The target is the heme ABC exporter ATP-binding protein CcmA from Aquabacterium.

Target sequence: MLSTPDSTAHDAAWLSATNLGAGPAGRLLFAGLNLHLAAGEALFIAGPNGAGKTTLLRILAGLAEPAQGQVARPAHAVSYIGHAPALKDDLSAAENLKVAAHVAGLRVSDDGVRRALTRFGLATRTHLPARALSQGQRRRAVLARLALTSAPGVLLLDEPFNALDEASGEVLAEVLTERLDQGAVLAYTTHQPRRIVARRHHTIRLGVPTMREAA

Starting binder sequence: MLEEIVELILKIAKAIREAKKSKKGDDKANEALRELGELFREEAKKIKSKKEAEELKKALQKAIKKAKKKSPEDHAGLKLVEYFVENFFELL

Predicted structure:
Amino acid sequence: MLSTPDSTAHDAAWLSATNLGAGPAGRLLFAGLNLHLAAGEALFIAGPNGAGKTTLLRILAGLAEPAQGQVARPAHAVSYIGHAPALKDDLSAAENLKVAAHVAGLRVSDDGVRRALTRFGLATRTHLPARALSQGQRRRAVLARLALTSAPGVLLLDEPFNALDEASGEVLAEVLTERLDQGAVLAYTTHQPRRIVARRHHTIRLGVPTMREAA
Amino acid sequence: MLEEIVELILKIAKAIREAKKSKKGDDKANEALRELGELFREEAKKIKSKKEAEELKKALQKAIKKAKKKSPEDHAGLKLVEYFVENFFELL
């Protein structure tokens, strides 16, 4: 962490990676990756399973270290949603969402939490413990985090449309479009194409893992 | 710093217990969680190694487990704080 900007009251979201590479020791899944996302821009990360898509998202989120290169972004709330369930079974959907918001540094009200859950079709289940929710309902409760704020942020989503019915997928696409219009940046993977409106779309295609022969 | 965080954790647990009794308790619980988040973010700036972070996480988890045994009335609040600690250290 170097210096903080003098005027940060209206920080725009952005995301940069320079000469990024990652993979097991002696074997890189990708290398030499450069990208820049300005506010309102979306990045679709394409490629077969095993090509490093999840690894790239985790590195961009700061949850893993790259083998080469660096990631830069402003000090904004990072919303990383991966494959794993992010719910505590004994807590209600509302409690789970409230805690996740505070961990991310978001200022939320109880009404804001309720409205986000309602938007993902969970209006009548906000008080139920997460263990009482179906797998689809648990997924929607996690995704409701994206509807808690209009503030610019860095959204990093690994297969966010997986296990959603058509209606819920449309809600998610609308929420992501709204967040982009409000100045967020988005990087995501999906096997299910959806209409997300962004100021600019980028695509990075990761191929079959390229293995350099160890000397 | 550990002691300051533990005191705030107990304050949060009490606020959450009172939230079950009144609407004003909810506001206090949210404010206390916000304070915890601010404190954790400031303390994270002081952590310079992964080992140091893991030691702090374990110390906090141990303190929360001990508090849950001593104060069953605060169990619900301490579960929220436990989840907060788990999620916060996932992002470091």

All structures here are predicted, and the effect of each substitution is inferred from the computed interface rather than measured.

True or false: p.Glu90Gln would cost the binder some of its binding to the target. False; binding is predicted to be retained. Position 90, in the binder's fourth helix, only grazes target Leu63 as either glutamate or glutamine, so its charge seems to matter little. A salt bridge between binder Glu86 and target Lys88 disappears at no evident cost. The starting sequence remains the best design so far.

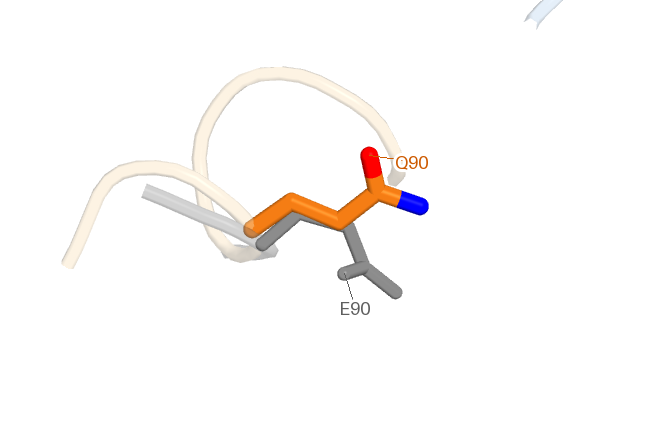
Close-up of p.Glu90Gln, with the old side chain gray and the new one orange; target residues, blue in close-ups, are too distant to appear here. The close-ups each come from a single predicted structure, whose polar contacts are dashed; the text counts only contacts that most of the models share.

Could p.Glu90Lys weaken the interaction with the target? Unlikely; the predicted interaction stays similar. Lysine reverses the charge but makes the same glancing contact with target Leu63. Acidic, neutral and basic side chains all fare alike, as one would expect at the fringe of an interface, and Glu90 stays.

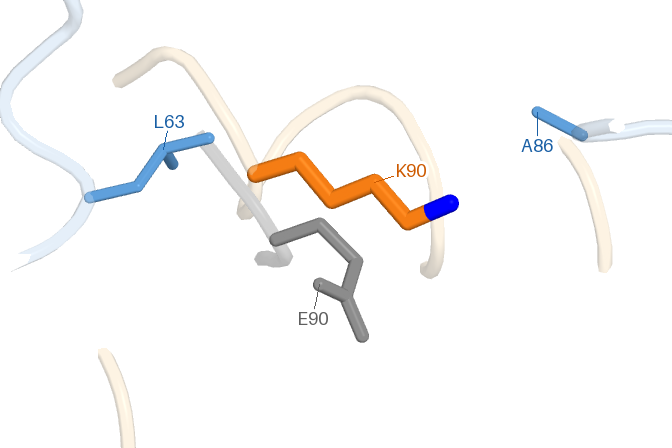
Close-up of p.Glu90Lys with target Leu63 and Ala86.

Does the p.Leu80Met/p.Phe84Met candidate bind more tightly than the best design so far? No, modelled binding is essentially unchanged. In the binder's fourth helix, Met80 takes over leucine's contacts with target Leu91, Glu95 and Val99, while Met84 lies against target Val99, His102 and Val103, as phenylalanine does. Flexible, nonpolar methionine apparently covers this largely hydrophobic patch about as well. Neither substitution is kept.

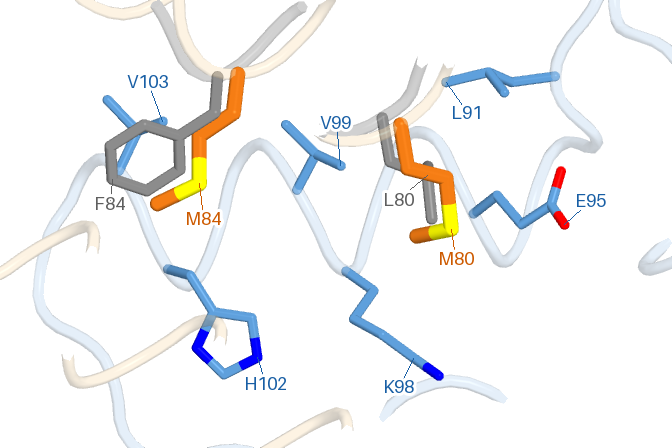
Close-up of p.Leu80Met/p.Phe84Met with target Leu91, Glu95, Val99, His102 and Val103.

What happens to affinity when p.Leu33Ala/p.Arg34Val is introduced into the binder? Predicted affinity falls, and the pair is dropped. Before the change, Leu33 in the binder's second helix rests on target His102, and its neighbor Arg34 sits near the like charge of target Arg107. The candidate cannot be placed reliably on the target, so its contacts are unknown. Losing leucine's bulk may outweigh any relief from repulsion, but the two effects cannot be separated.

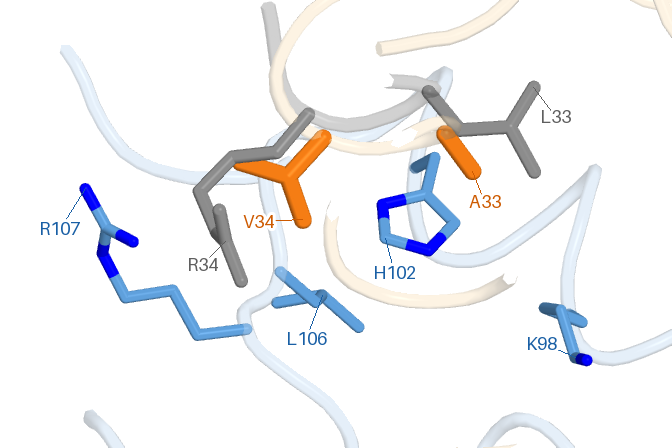
Close-up of p.Leu33Ala/p.Arg34Val laid onto the earlier design's pose, with target Lys98, His102, Leu106 and Arg107.

Does p.Arg41Leu make the binder–target association less stable? Yes, the computed association becomes less stable. Arg41 reaches from the binder's second helix to hydrogen-bond with the backbone of target His102 and Val103, near the end of a target helix. Leucine's side chain cannot donate hydrogen bonds, which may be why no dependable binding arrangement emerges. Arg41 stays.

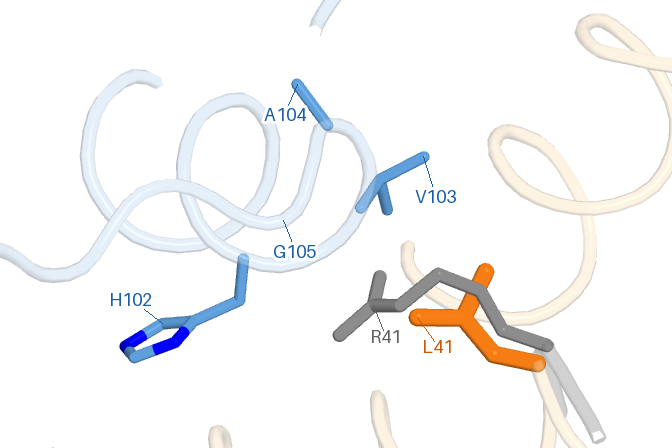
Close-up of p.Arg41Leu laid onto the earlier design's pose, with target His102, Val103, Ala104 and Gly105.

How does p.Glu38Asp/p.Arg41Lys look for binding? Poor; predicted binding deteriorates, and the pair is set aside. Glu38, in the binder's second helix, has no lasting target contact to lose, so suspicion falls on position 41. Lysine keeps the positive charge but lacks arginine's broad guanidinium group, which can bond to neighboring backbone oxygens at once. With two substitutions and an uncertain placement, that reading is tentative.

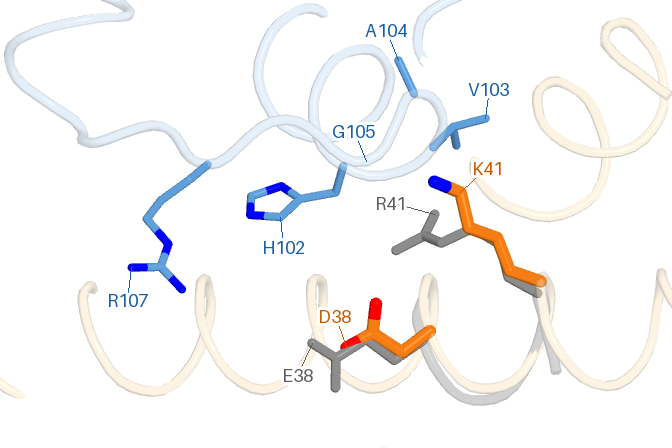
Close-up of p.Glu38Asp/p.Arg41Lys with target His102, Val103, Ala104, Gly105 and Arg107.

True or false: p.Arg41Asn/p.Glu86Gln would cost the binder some of its binding. True, a loss is predicted, and neither substitution is kept. Asparagine is probably too short to reach the target backbone as Arg41 does, and glutamine cannot reproduce the salt bridge from binder Glu86 to target Lys88. The new contacts are unresolved. That bridge vanishes harmlessly with p.Glu90Gln, however, making the missing arginine the likelier cause.

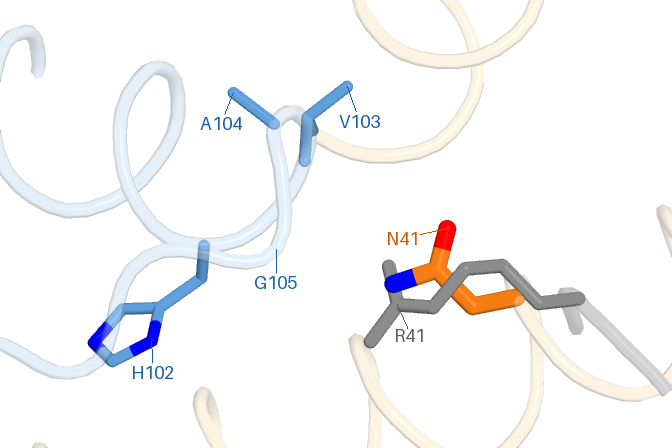
Close-up of p.Arg41Asn with target His102, Val103, Ala104 and Gly105.

Could p.Leu80His weaken the interaction? Unlikely; it is expected to stay similar. Histidine meets the same target residues as leucine: Leu91, Glu95 and Val99. This site mixes nonpolar and charged groups, which may explain why it accepts leucine, methionine and a more polar ring alike. With nothing gained, the binder keeps Leu80.

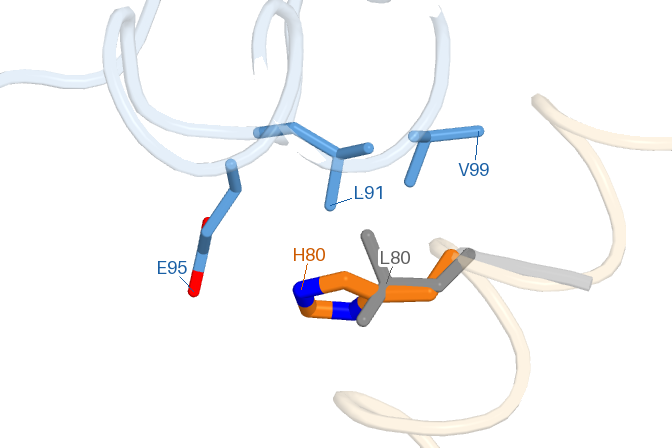
Close-up of p.Leu80His with target Leu91, Glu95 and Val99.

Does the p.Phe84Tyr candidate bind more tightly than the best design so far? No; predicted binding is weaker. Binder Phe84 nestles against target Val99, His102 and Val103, whereas the tyrosine version finds no convincing fit. Since methionine is tolerated here alongside Met80, the trouble plausibly lies in the added hydroxyl, which could crowd the site or be buried without a partner. Phe84 stays.

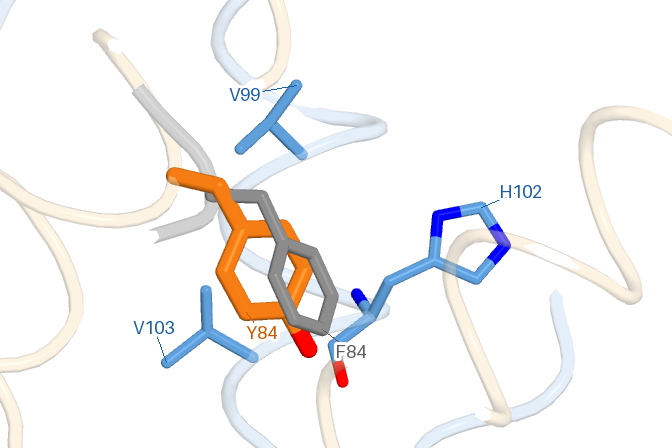
Close-up of p.Phe84Tyr with target Val99, His102 and Val103.

What happens to affinity with p.Asn30Gln? Computed affinity falls, and the substitution is discarded. Asn30, in the binder's second helix, leans on target Lys98 and hydrogen-bonds to target Asp110. Glutamine offers the same amide on a side chain one carbon longer, suggesting that reach matters here, although the candidate's position on the target is too uncertain to confirm this.

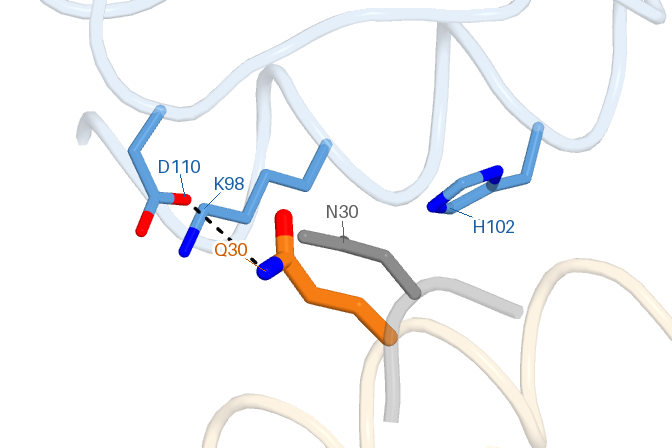
Close-up of p.Asn30Gln with target Lys98, His102 and Asp110.

Does p.Lys79Asn make the association less stable? No, modelled stability is about the same. Lys79, in the binder's fourth helix, lies against target Asp90 and forms a salt bridge with it; asparagine hydrogen-bonds to that residue and touches target Lys88. Elsewhere, binder Lys50 gains a salt bridge to target Glu65, and binder Lys68 nears the like-charged target Lys88. Binder Asn30 and Glu86 lose their bonds to target Asp110 and Lys88, respectively. These shifts seem to balance, and Lys79 stays.

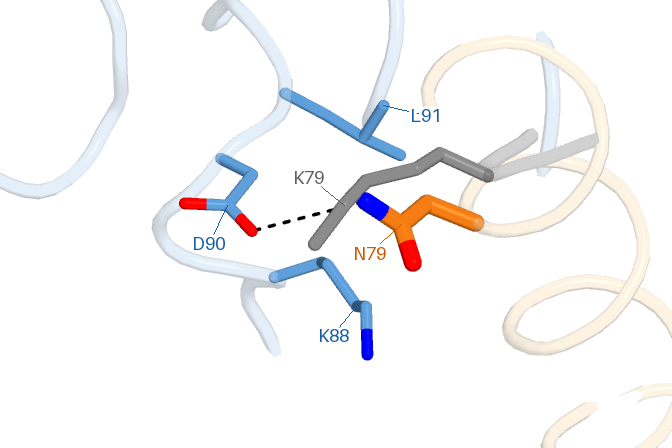
Close-up of p.Lys79Asn with target Lys88, Asp90 and Leu91.

How does p.Glu38Met look for binding? Unremarkable, with predicted binding unchanged. Neither glutamate nor methionine at binder position 38 touches the target consistently, so the added nonpolar surface presumably has nothing to cover. The substitution is not carried forward.

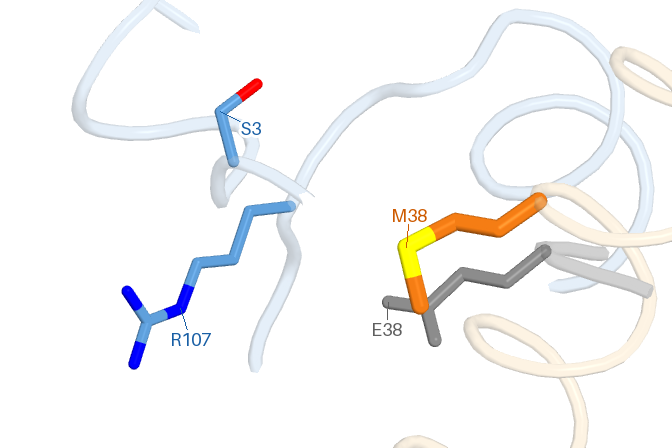
Close-up of p.Glu38Met with target Ser3 and Arg107.

True or false: p.Glu38Asp alone would cost the binder some of its binding. False; computed binding is retained. Aspartate likewise makes no lasting target contact, and the bridge from binder Glu86 to target Lys88 again drops out harmlessly. The candidate is not kept, but it points to lysine as the source of the loss in p.Glu38Asp/p.Arg41Lys: positive charge alone appears insufficient at position 41.

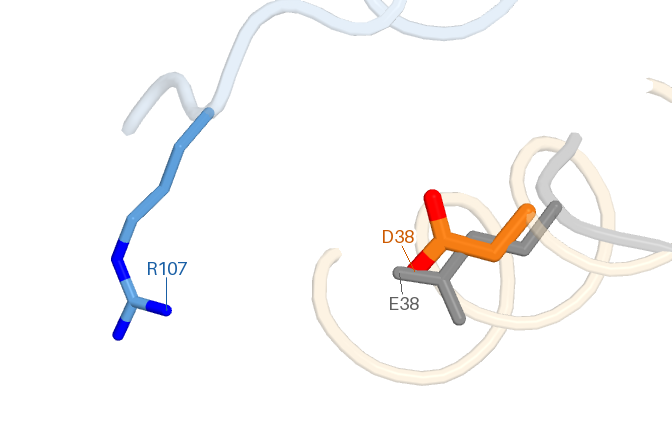
Close-up of p.Glu38Asp with target Arg107.

Could p.Arg34Tyr/p.Leu91Gln weaken the interaction? Unlikely; it is predicted to strengthen it greatly, and this candidate becomes the best design so far. Where binder Arg34 puts a positive charge near target Arg107, tyrosine lies against both that arginine and target Leu106, plausibly exchanging repulsion for packing. Binder position 91, in the fourth helix, only brushes target Leu63 and Val103 before and after. Binder Asn30 gains packing and a backbone hydrogen bond with target His102, and binder Lys79 replaces Leu80 in contacting target Leu91. The contacts suggest a role for tyrosine, but the gain belongs to the pair.

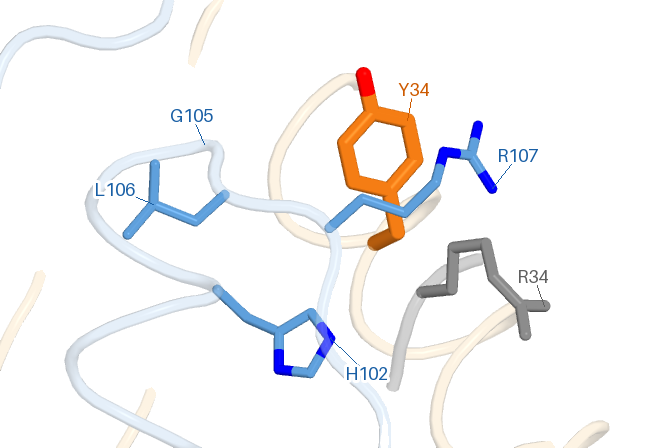
Close-up of p.Arg34Tyr with target His102, Gly105, Leu106 and Arg107.

Does the p.Asp26His/p.Tyr83Ile candidate bind more tightly than the best design so far? No; predicted binding is much weaker, and the pair is dropped. Tyr83, in the binder's fourth helix, hydrogen-bonds to the backbone of target Ala86 and fits among target Lys88, Leu91, Asn96 and Val99. Isoleucine keeps only the Lys88 and Leu91 contacts. In a binder loop, His26 hydrogen-bonds to target Asp110, which Asp26 scarcely reaches. Binder Asn30 also loses its hold on target His102, and binder Lys79 shifts from target Leu91 to Asp90. Losing tyrosine's ring and hydroxyl is the likeliest cause, though neither substitution is tested alone.

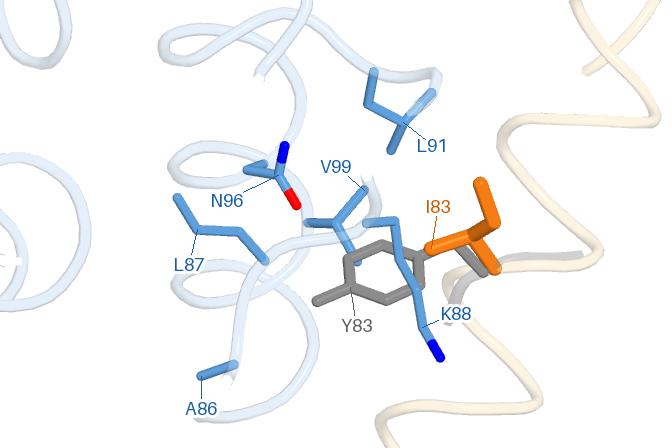
Close-up of p.Tyr83Ile with target Ala86, Lys88, Leu91, Asn96 and Val99.

What happens to affinity when p.Tyr34Gln is introduced? Modelled affinity falls. Glutamine rests on target His102, giving up tyrosine's contacts with target Leu106 and Arg107. Binder Asn30 trades its backbone hydrogen bond with target His102 for another bond to that residue, and binder Lys79 again moves from target Leu91 to Asp90. Because binder Gln91 is still present, the result suggests that tyrosine contributes more than the mere removal of a positive charge. Tyr34 stays.

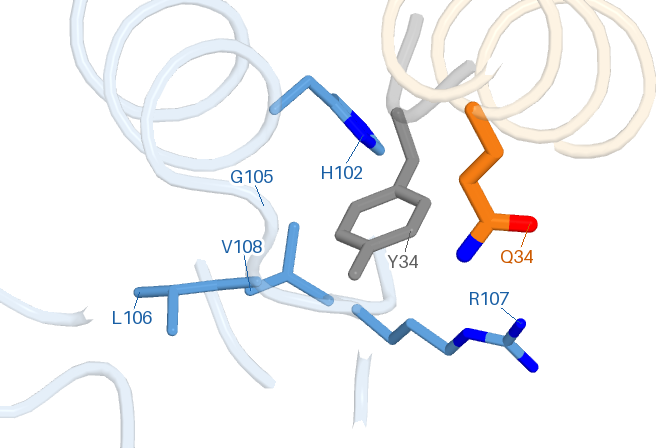
Close-up of p.Tyr34Gln with target His102, Gly105, Leu106 and Arg107.

Does p.Asn87Leu make the association less stable? No, it is predicted to become more stable, making this the best design so far. Asn87, in the binder's fourth helix, touches target Val103; leucine keeps that contact and adds target Ala100. A hydrocarbon side chain probably suits these nonpolar neighbors better than an amide does. The gain comes even though binder Arg41 loses its hydrogen bond to the backbone of target His102.

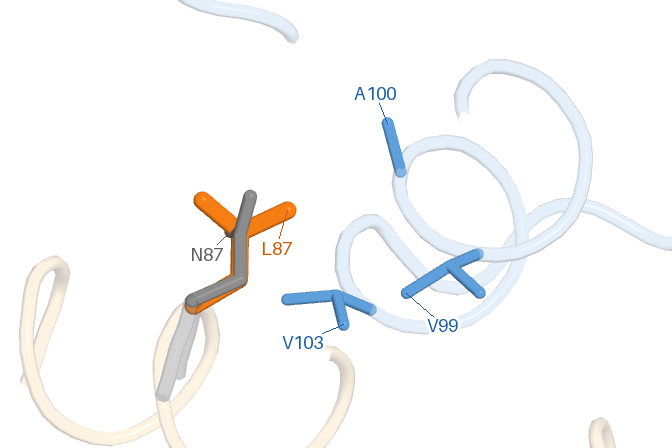
Close-up of p.Asn87Leu with target Val99, Ala100 and Val103.

How does p.Phe40Leu look for binding? Promising: predicted binding improves, and the substitution is kept. Position 40, in the binder's second helix, has no consistent target contact with either side chain. Elsewhere, binder Asp26 gains a salt bridge with target Lys98, while binder Tyr83 loses a hydrogen bond to target Asn96. A subtle repacking within the binder is possible, but the contacts do not clearly explain the gain.

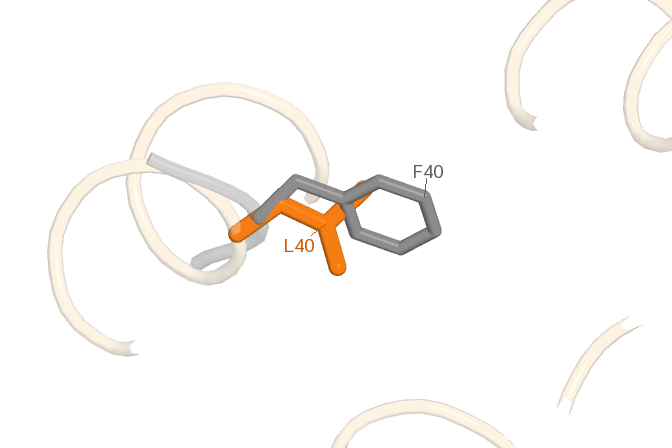
Close-up of p.Phe40Leu, with no target residue near enough to be drawn.

The best design overall carries p.Arg34Tyr/p.Phe40Leu/p.Asn87Leu/p.Leu91Gln. Its interface is modelled with confidence, and it is predicted to bind far better than the starting design.

Final binder sequence: MLEEIVELILKIAKAIREAKKSKKGDDKANEALYELGELLREEAKKIKSKKEAEELKKALQKAIKKAKKKSPEDHAGLKLVEYFVELFFEQL

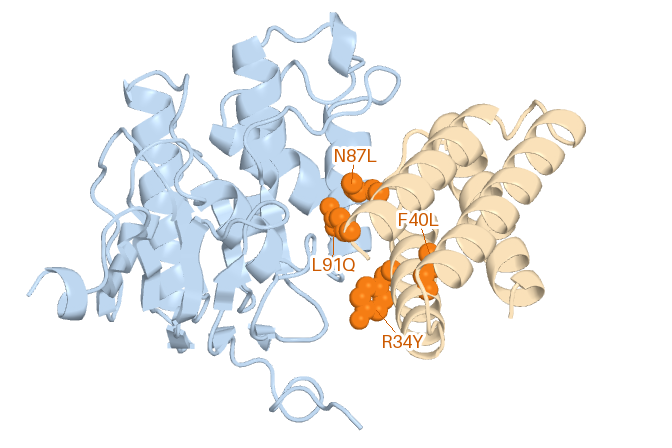
The whole final complex, with the target pale blue, the binder pale orange and the side chains that differ from the start as orange spheres.

The predictions favor a binder whose second and fourth helices cover the target helix around Val99, His102 and Val103 and reach the loops on either side. On the binder's fourth helix, they favor nonpolar Phe84, Leu87 and Phe88 around target Val103, with Tyr83 supplying both broad packing and a bond to the target backbone. On its second helix, they favor a short amide at 30, leucine at 33, tyrosine at 34 against target Leu106 and Arg107, and arginine at 41 to reach the backbone of target Val103. Binder Leu40 appears to help indirectly.

Binder positions 38, 79, 80 and 90 tolerate the alternatives tried, and the salt bridge from binder Glu86 seems dispensable. The predictions argue against replacing the binder's Arg41, lengthening Asn30, adding a hydroxyl to Phe84 or exchanging Tyr34 for glutamine. On the less certain evidence of paired substitutions, they also discourage shrinking Leu33 or Tyr83 and placing a positive charge beside target Arg107.